Substitutions in a minibinder directed against ribonuclease VapC

Target, ribonuclease VapC from Verrucomicrobiae: MPATGNVLLDTTIVIAHFRNDPALDSKLAQAATLYLPWAVLGELYYGAYKSDHRAKTLRQVRIFLNAVVLLTPSEITAELYGQIKSTLAVAGTPIPENDIWIAALAREHRLPLATRDDHFTIVTGLTVLKW

Starting design, a 79-residue minibinder: MAERRRAYFRLAQRLLGSNSDIQRLAQEAARGNEEAQRELARELRRYLRENGYPREEYRPIVRAAFLFLIAYVQELERQ

Folding the sequences together gives this model.
């Protein structure tokens, strides 16, 4: 049994956790390491600054950062982004820009991606965990 | 492995709820005090070291504490 419980999180999972979705408690607890893409952190801060509950949401984001390892892009990430975006463009199936960056990080680090978003199902080379 | 990581979550919950130094820091951390968040992480690691936990377990247990903190301490403040 490999110790492969490392997981990359997208925004949908983090938001569900902030809203105390009980379906996530055991899944997050079972992960060996939780990785957070920098693009997701940007989306979390954007959500916080536009929220009617800005201070509370900012507090949640900052507390949550203690539970994750932040992944920032590299040259490898950028090349994978270009490959993924080109493939999606040829297929006529674009996805949001941040989702491409998230997918690139997942492929670069060989991490399964936990998400509730259907956009990732058409990206080849990903293991998608629909949490 | 998943069973061991669930045990980390239960340990973190117990420490946040019953260890007086950790509980105090957790309450301040939940209110947004960033120094308290750093102190909480240090105090958790100190507890784990003093109680003989292997070093590879520190990060997952500390992570479990902060995952729980979002839900638990805020709920306690509202009760």
């Amino acid at each position: 049994m490999p110790a492969t419980g490392n997981v990359l999180l997208d925004t949908t999972i983090v938001i569900a956790h902030f809203r105390n979705d009980p379906a996530l408690d055991s899944k997050l607890a079972q992960a060996a390491t939780l990785y957070l893409p920098w693009a997701v952190l940007g989306e979390l801060y954007y959500g916080a600054y536009k929220s009617d509950h800005r201070a509370k949401t900012l507090r949640q984001v900052r507390i949550f950062l203690n539970a994750v390892v932040l992944l920032t892009p590299s040259e490898i990430t950028a090349e994978l982004y270009g490959q993924i975006k080109s493939t999606l463009a040829v297929a006529g199936t674009p996805i949001p820009e941040n989702d491409i960056w998230i997918a690139a990080l997942a492929r670069e680090h060989r991490l399964p991606l936990a998400t509730r978003d259907d956009h990732f199902t058409i990206v080849t080379g990903l293991t998608v965990l629909k949490w | 492995m998943a069973e061991r990581r669930r045990a980390y979550f239960r340990l973190a919950q117990r420490l946040l709820g019953s260890n007086s130094d950790i509980q105090r820091l957790a309450q301040e951390a939940a209110r947004g005090n960033e120094e308290a968040q750093r102190e909480l992480a240090r105090e958790l690691r100190r507890y784990l070291r003093e109680n003989g936990y292997p070093r590879e377990e520190y990060r997952p247990i500390v992570r479990a504490a902060f995952l729980f903190l979002i839900a638990y301490v805020q709920e306690l403040e509202r009760q």

The site is a mostly helical surface of the target. It includes the nonpolar residues F18, L28, L34, I63, F64 and A67, a stretch from A29 to A32 where a helix runs into a loop, and polar residues such as H17, N20, D25, R59, Q60, R62 and N66. The starting binder meets it mainly through helix 4, with further contacts from helices 1, 2 and 3. All structures and binding outcomes described here are computed, and none has been measured. Substitutions always refer to the binder, and each variant is made from the best design so far and compared with it.

(1) For the binder carrying A30G/L67W, predicted association with the target is strongly disfavored relative to the starting design. Binder A30, in helix 2, originally makes a backbone hydrogen bond to target R59. Binder L67, in helix 4, sits among target H17, L28, L34, F64 and A67, with its backbone hydrogen-bonded to H17. The variant cannot be placed reliably on the target, so its contacts are unknown. Tryptophan may be too large for the space that leucine fills, and glycine may destabilize helix 2, but the two effects cannot be separated. Neither substitution is kept.

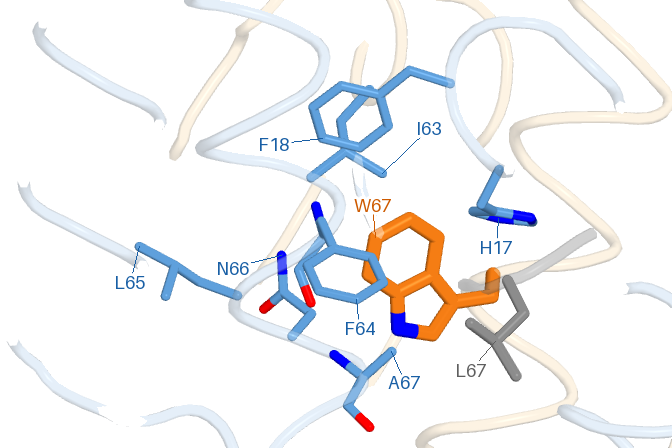
L67W near target H17, F18, I63, F64 and A67, with the variant superposed on the earlier design's pose and the old side chain in gray, the new one in orange and target residues in blue. Each close-up shows one of several predicted models, with close polar atoms joined by dashes; only those that persist from model to model count as bonds in the text.

(2) R63Q/L67F yields a binder that is predicted to grip the target less firmly than the starting design. Binder R63, in helix 4, originally hydrogen-bonds to the backbone of target A31 and A32 and lies against target L34 and A67. Again the modelled pose is too uncertain to give new contacts. Glutamine is shorter and uncharged and may not reach that backbone, while a rigid phenylalanine ring may fit poorly in place of binder L67. Both aromatic replacements of this leucine accompany a loss, although neither is tested alone. The starting design is retained.

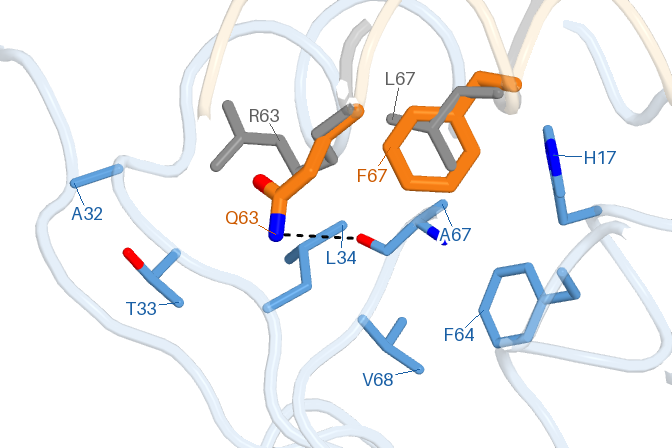
R63Q/L67F with target residues including H17, A32, L34, F64 and A67.

(3) Variant F9Y/Q37R shows a large loss in predicted affinity. In the starting design, binder F9 in helix 1 touches target A29, and binder Q37 in helix 3 rests on target I63 while hydrogen-bonding to target N66. No dependable arrangement of the complex emerges for the variant. Arginine would bring a positive charge close to target R62, and tyrosine adds a hydroxyl that may lack a partner. Either could contribute, and both are discarded.

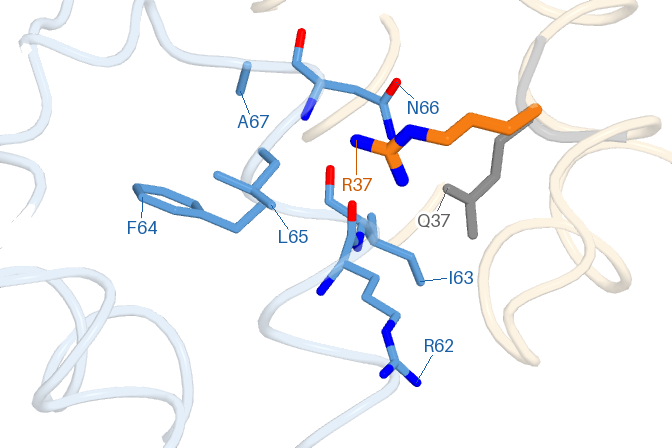
Q37R beside target R62, I63, N66 and A67, with the variant superposed on the earlier design's pose.

(4) The computed binding call for Q37W is no change. Tryptophan keeps the contact with target I63 and adds one with target R62, but gives up the hydrogen bond to target N66. Elsewhere, binder L67 loses touch with target L28. The added nonpolar surface may roughly offset these losses, and the position evidently has room for a large side chain. The substitution is not kept.

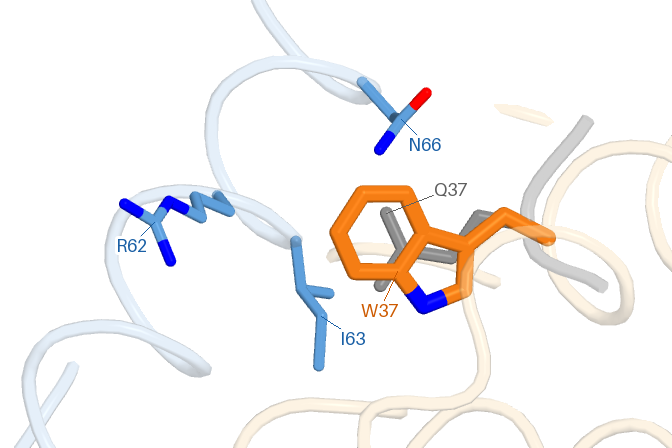
Q37W with target R62, I63 and N66.

(5) As a variant of the starting design, R5T/A30V is predicted to be an equally effective binder. Binder R5, in helix 1, lies along target Q30, A31 and A32 and hydrogen-bonds to the Q30 backbone. The shorter threonine loses that bond and touches target A29 and Q30. Binder V30 keeps the bond to target R59, which uses the binder's main chain and so needs no particular side chain. The arginine appears dispensable, and the starting design remains in place.

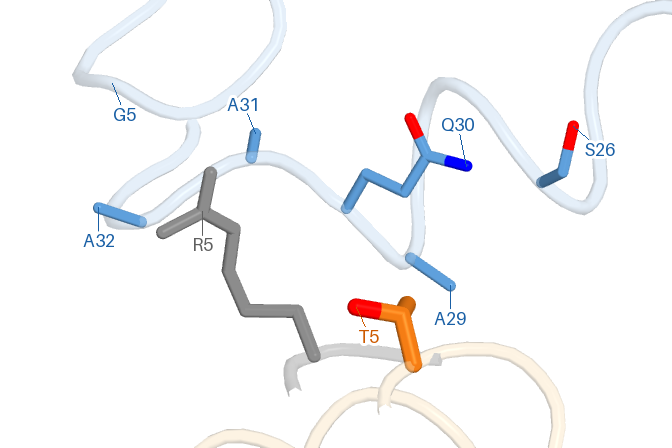
R5T near target S26, A29, Q30, A31 and A32.

(6) For the binder carrying I70V, predicted association is favored over the starting design. Binder I70, in helix 4, is surrounded by target F18, Q60, I63 and F64. Valine retains all of these neighbors, adds target H17 and forms a backbone hydrogen bond with target Q60. Further along the helix, the backbone of binder A71 now hydrogen-bonds to target N20, which binder Q74 also touches. Removing one methylene group while keeping a branched, nonpolar side chain probably lets the helix settle closer to the target. I70V is carried forward.

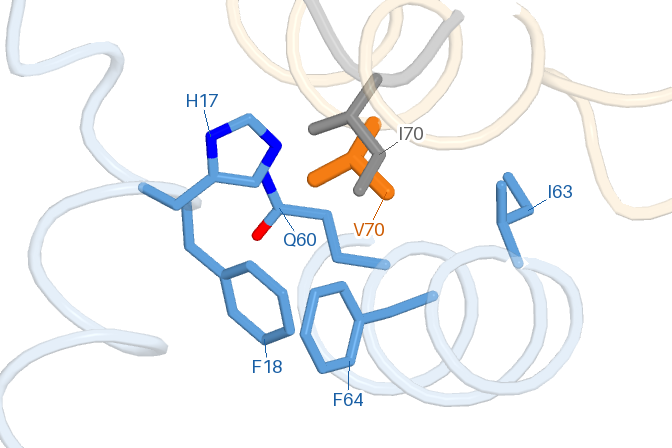
I70V among target H17, F18, Q60, I63 and F64.

(7) R63K yields a binder expected to grip the target about as firmly as the best design so far. Where arginine hydrogen-bonds to the backbone of target A31 and A32, lysine bonds to that of target L28, A29 and A31, and it still lies against target L34 and A67. The bond between binder A71 and target N20 is lost. Carbonyl groups exposed at the end of a helix suit a positive charge, and either long, basic side chain seems able to supply it. Arginine is retained here.

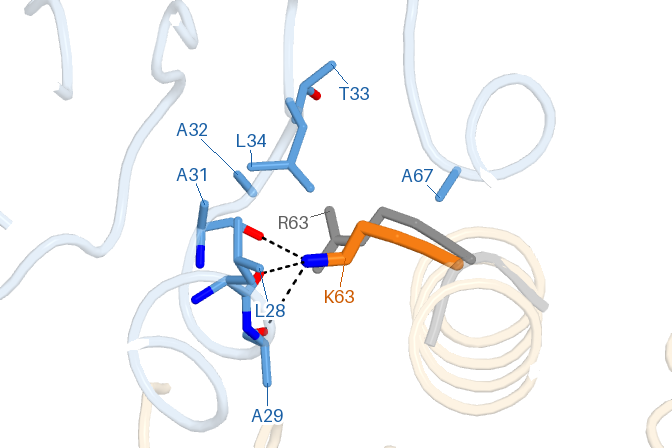
R63K with target L28, A29, A31, A32, L34 and A67.

(8) Variant L69W suffers a large drop in predicted affinity. Binder L69, in helix 4, contacts target I63, and with tryptophan in its place the complex has no well-defined pose. A single substitution is responsible in this case. The bulky ring may hold helix 4 away from the target or disturb the packing of the binder's own helices, though neither can be confirmed. Leucine stays.

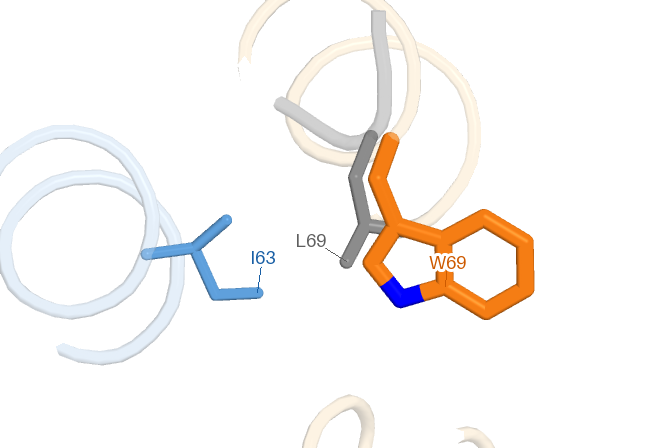
L69W beside target I63.

(9) The computed binding call for R5G/A71K is a gain. Glycine removes the hydrogen bond and packing of binder R5, leaving only glancing contact with target S26, A29 and Q30. In helix 4, where alanine offered only a backbone bond to target N20, binder K71 lies against target H17 and N20, hydrogen-bonds to N20 and forms a salt bridge with target D25. Binder F9 also reaches target D25, and binder R63 adds a bond to the backbone of target A29. Binder A2 exchanges packing against target Q30 for a backbone hydrogen bond, while binder Q74 leaves target N20. The new charge pair is a plausible source of the gain, but neither substitution is isolated. Both are carried forward.

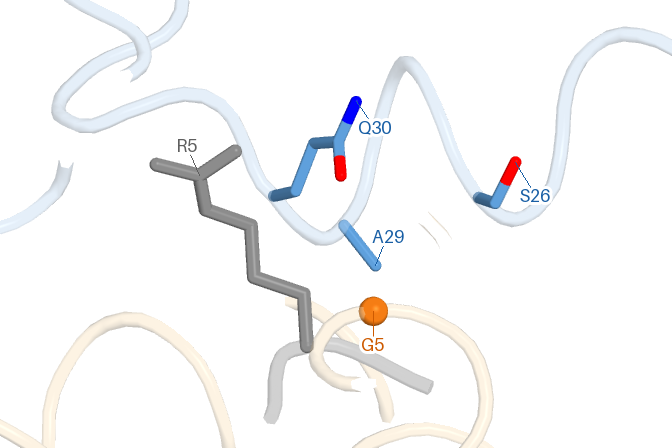
R5G near target S26, A29 and Q30, with the previous binder superposed on the new pose.

(10) As a variant of the best design so far, F9R/K71E is predicted to be a weaker binder. Binder E71 still touches target H17 and N20, but it loses the hydrogen bond to N20 and places a negative charge near target D25. Binder R9 forms its own salt bridge to D25 while losing phenylalanine's contact with target A29, and the bond from binder A2 to target Q30 disappears. Repulsion at binder position 71 is a reasonable explanation, although the change at position 9 may share in the loss. Neither is kept.

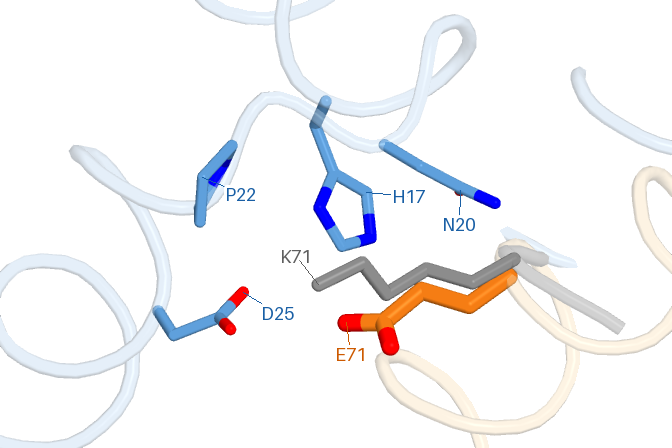
K71E with target H17, N20, P22 and D25.

(11) For the binder carrying E77K, predicted association is on par with the best design so far. Binder E77, near the end of helix 4, touches target K56 and forms a salt bridge with target R59, whereas lysine makes no persistent contact with the target. A solvent-exposed ion pair at the rim of an interface often contributes little, and a flexible lysine can turn away from like charges, which may explain the tolerance. Glutamate is retained.

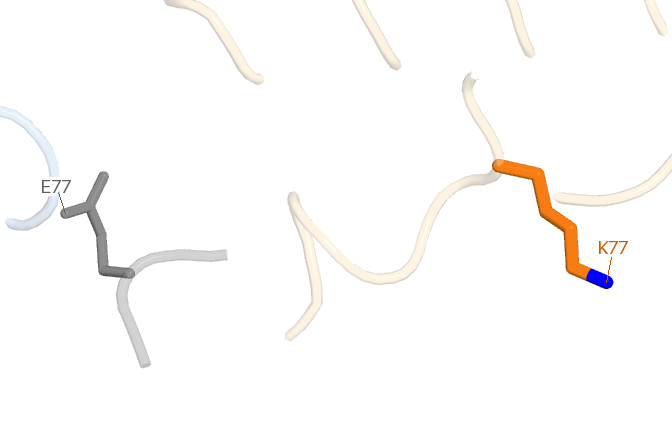
E77K, with the previous binder superposed on the new pose and no target residue near enough to be drawn.

(12) Q37M yields a binder predicted to grip the target more firmly than the best design so far. Methionine gives up glutamine's hydrogen bond to target N66 and instead lies across target R62, I63 and N66. Its flexible, nonpolar chain can cover the isoleucine and the carbon portions of the neighboring side chains. Tryptophan, tried on an earlier design, did not contact N66 and brought no gain, so shape seems to matter as well as hydrophobicity. Q37M is carried forward.

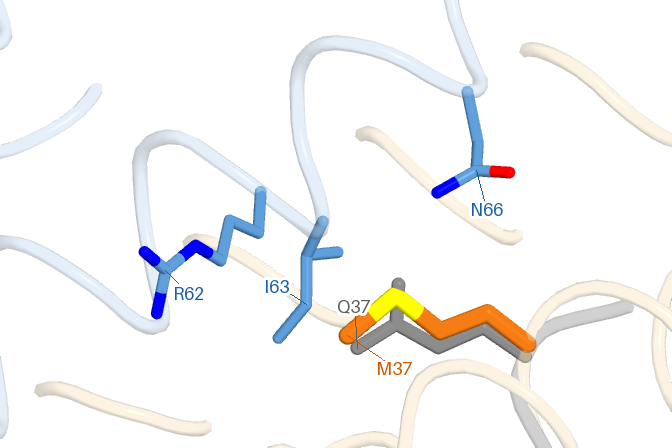
Q37M with target R62, I63 and N66.

(13) Variant R31D leaves predicted affinity essentially unchanged. Binder position 31, in helix 2, only grazes target R59 with either side chain, and aspartate forms no salt bridge with it. Binder F66 gains contact with target I63, while binder R63 loses a hydrogen bond to the backbone of target L28. The position is probably too peripheral for its charge to matter, and arginine stays.

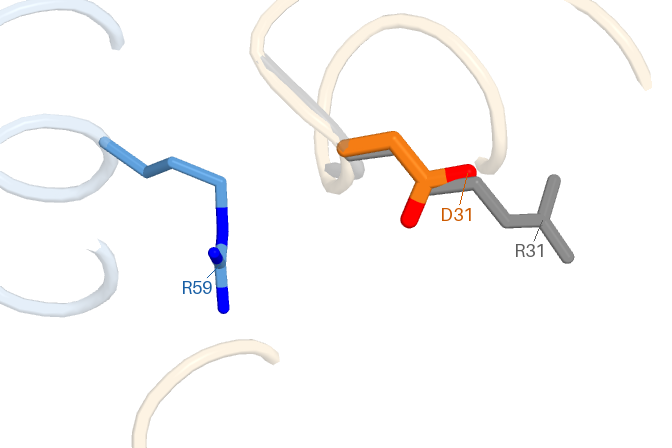
R31D near target R59.

(14) The computed binding call for P60Y/R63K is a gain. Binder P60, in helix 4, makes only marginal contact with target A29, whereas tyrosine spreads its ring over target Q30, A31 and A32. Binder K63 keeps the hydrogen bonds to the backbone of target L28, A29 and A31 but not A32, and lies against target A29 as well as L34 and A67. Binder F66 also picks up target I63. Since R63K alone was neutral in variant 7, the added aromatic surface is the likelier cause, though the background differs and the two may cooperate. Both are carried forward.

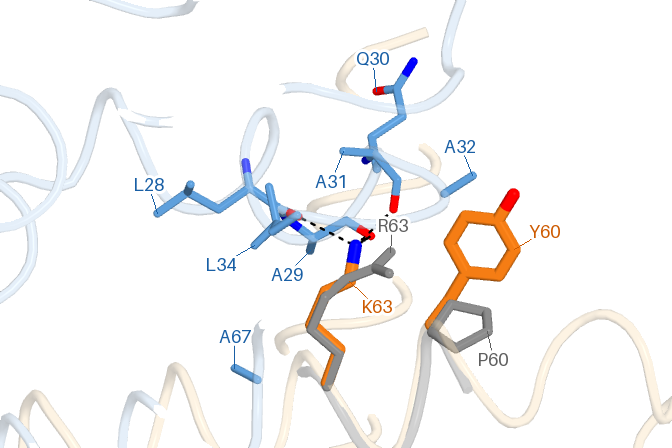
P60Y/R63K with target L28, A29, Q30, A31, A32, L34 and A67.

(15) As a variant of the best design so far, A30E is expected to bind about equally well. Like alanine and valine, glutamate engages target R59 through the binder's backbone, and no salt bridge forms. Contacts shift along helix 4: binder V73 and the backbone of binder Q74 meet target R59, and binder E75 hydrogen-bonds to target H53. Meanwhile, binder L69 loses target I63 and binder E77 loses its salt bridge to target R59. These changes appear to balance, and alanine is retained.

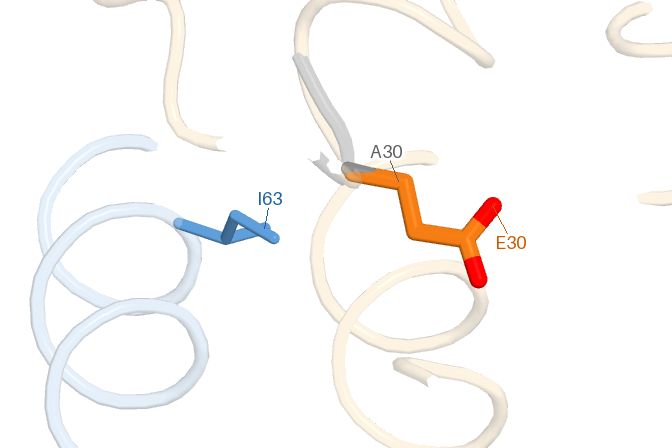
A30E with target I63.

(16) For the binder carrying G32F/Y60F, predicted association is strongly disfavored relative to the best design so far. Binder G32, in the loop after helix 2, lies only just within reach of target R59, and phenylalanine makes fuller contact with it. Binder F60 covers target Q30, A31 and A32 as tyrosine does, while binder F66 loses target I63. These contacts do not explain so large a loss. The loop may need glycine's backbone freedom, or the tyrosine hydroxyl may matter, and neither substitution is kept.

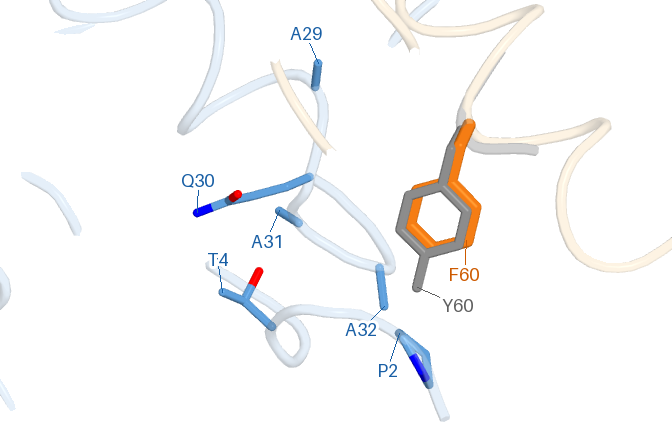
Y60F near target T4, A29, Q30, A31 and A32.

The best design overall is variant 14, which carries R5G/Q37M/P60Y/R63K/I70V/A71K. It has a confidently modelled interface and is predicted to bind far better than the starting design.

Final design: MAERGRAYFRLAQRLLGSNSDIQRLAQEAARGNEEAMRELARELRRYLRENGYPREEYRYIVKAAFLFLVKYVQELERQ

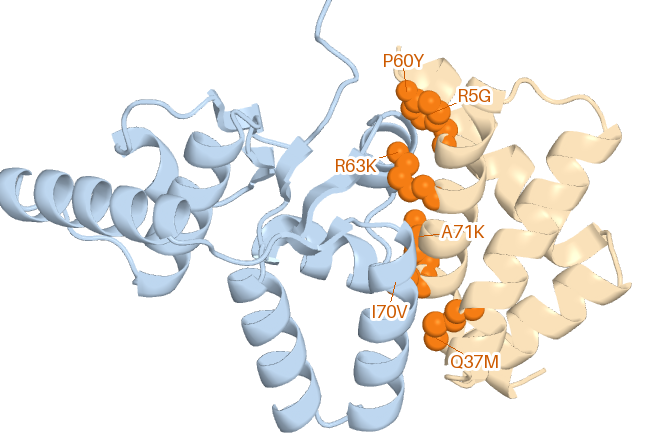
The final complex, with the target in pale blue, the binder in pale orange and side chains that differ from the starting design as orange spheres.

The predictions favor an interface carried by binder helix 4, with modestly sized aliphatic side chains at its center: L67 against target H17, L28, L34 and F64, V70 against target F18, I63 and F64, and L69, alongside F66, over target I63. Around this center, they favor a flexible nonpolar residue, methionine, at binder position 37 and a long, basic residue at position 63 facing the backbone of target L28 to A31. Lysine at binder position 71, paired with target D25, and tyrosine at position 60, covering target Q30 to A32, also belong to the favored design, although each arrived with a second substitution. Binder positions 5, 30, 31 and 77 appear more permissive, and charge changes aimed near target R59 bring no predicted gain. The clearest thing to avoid is tryptophan at binder position 69. On the weaker evidence of paired substitutions, the predictions also argue against aromatic residues at binder position 67, arginine at 37, an acidic residue at 71, and replacing the loop glycine at 32 together with the tyrosine at 60.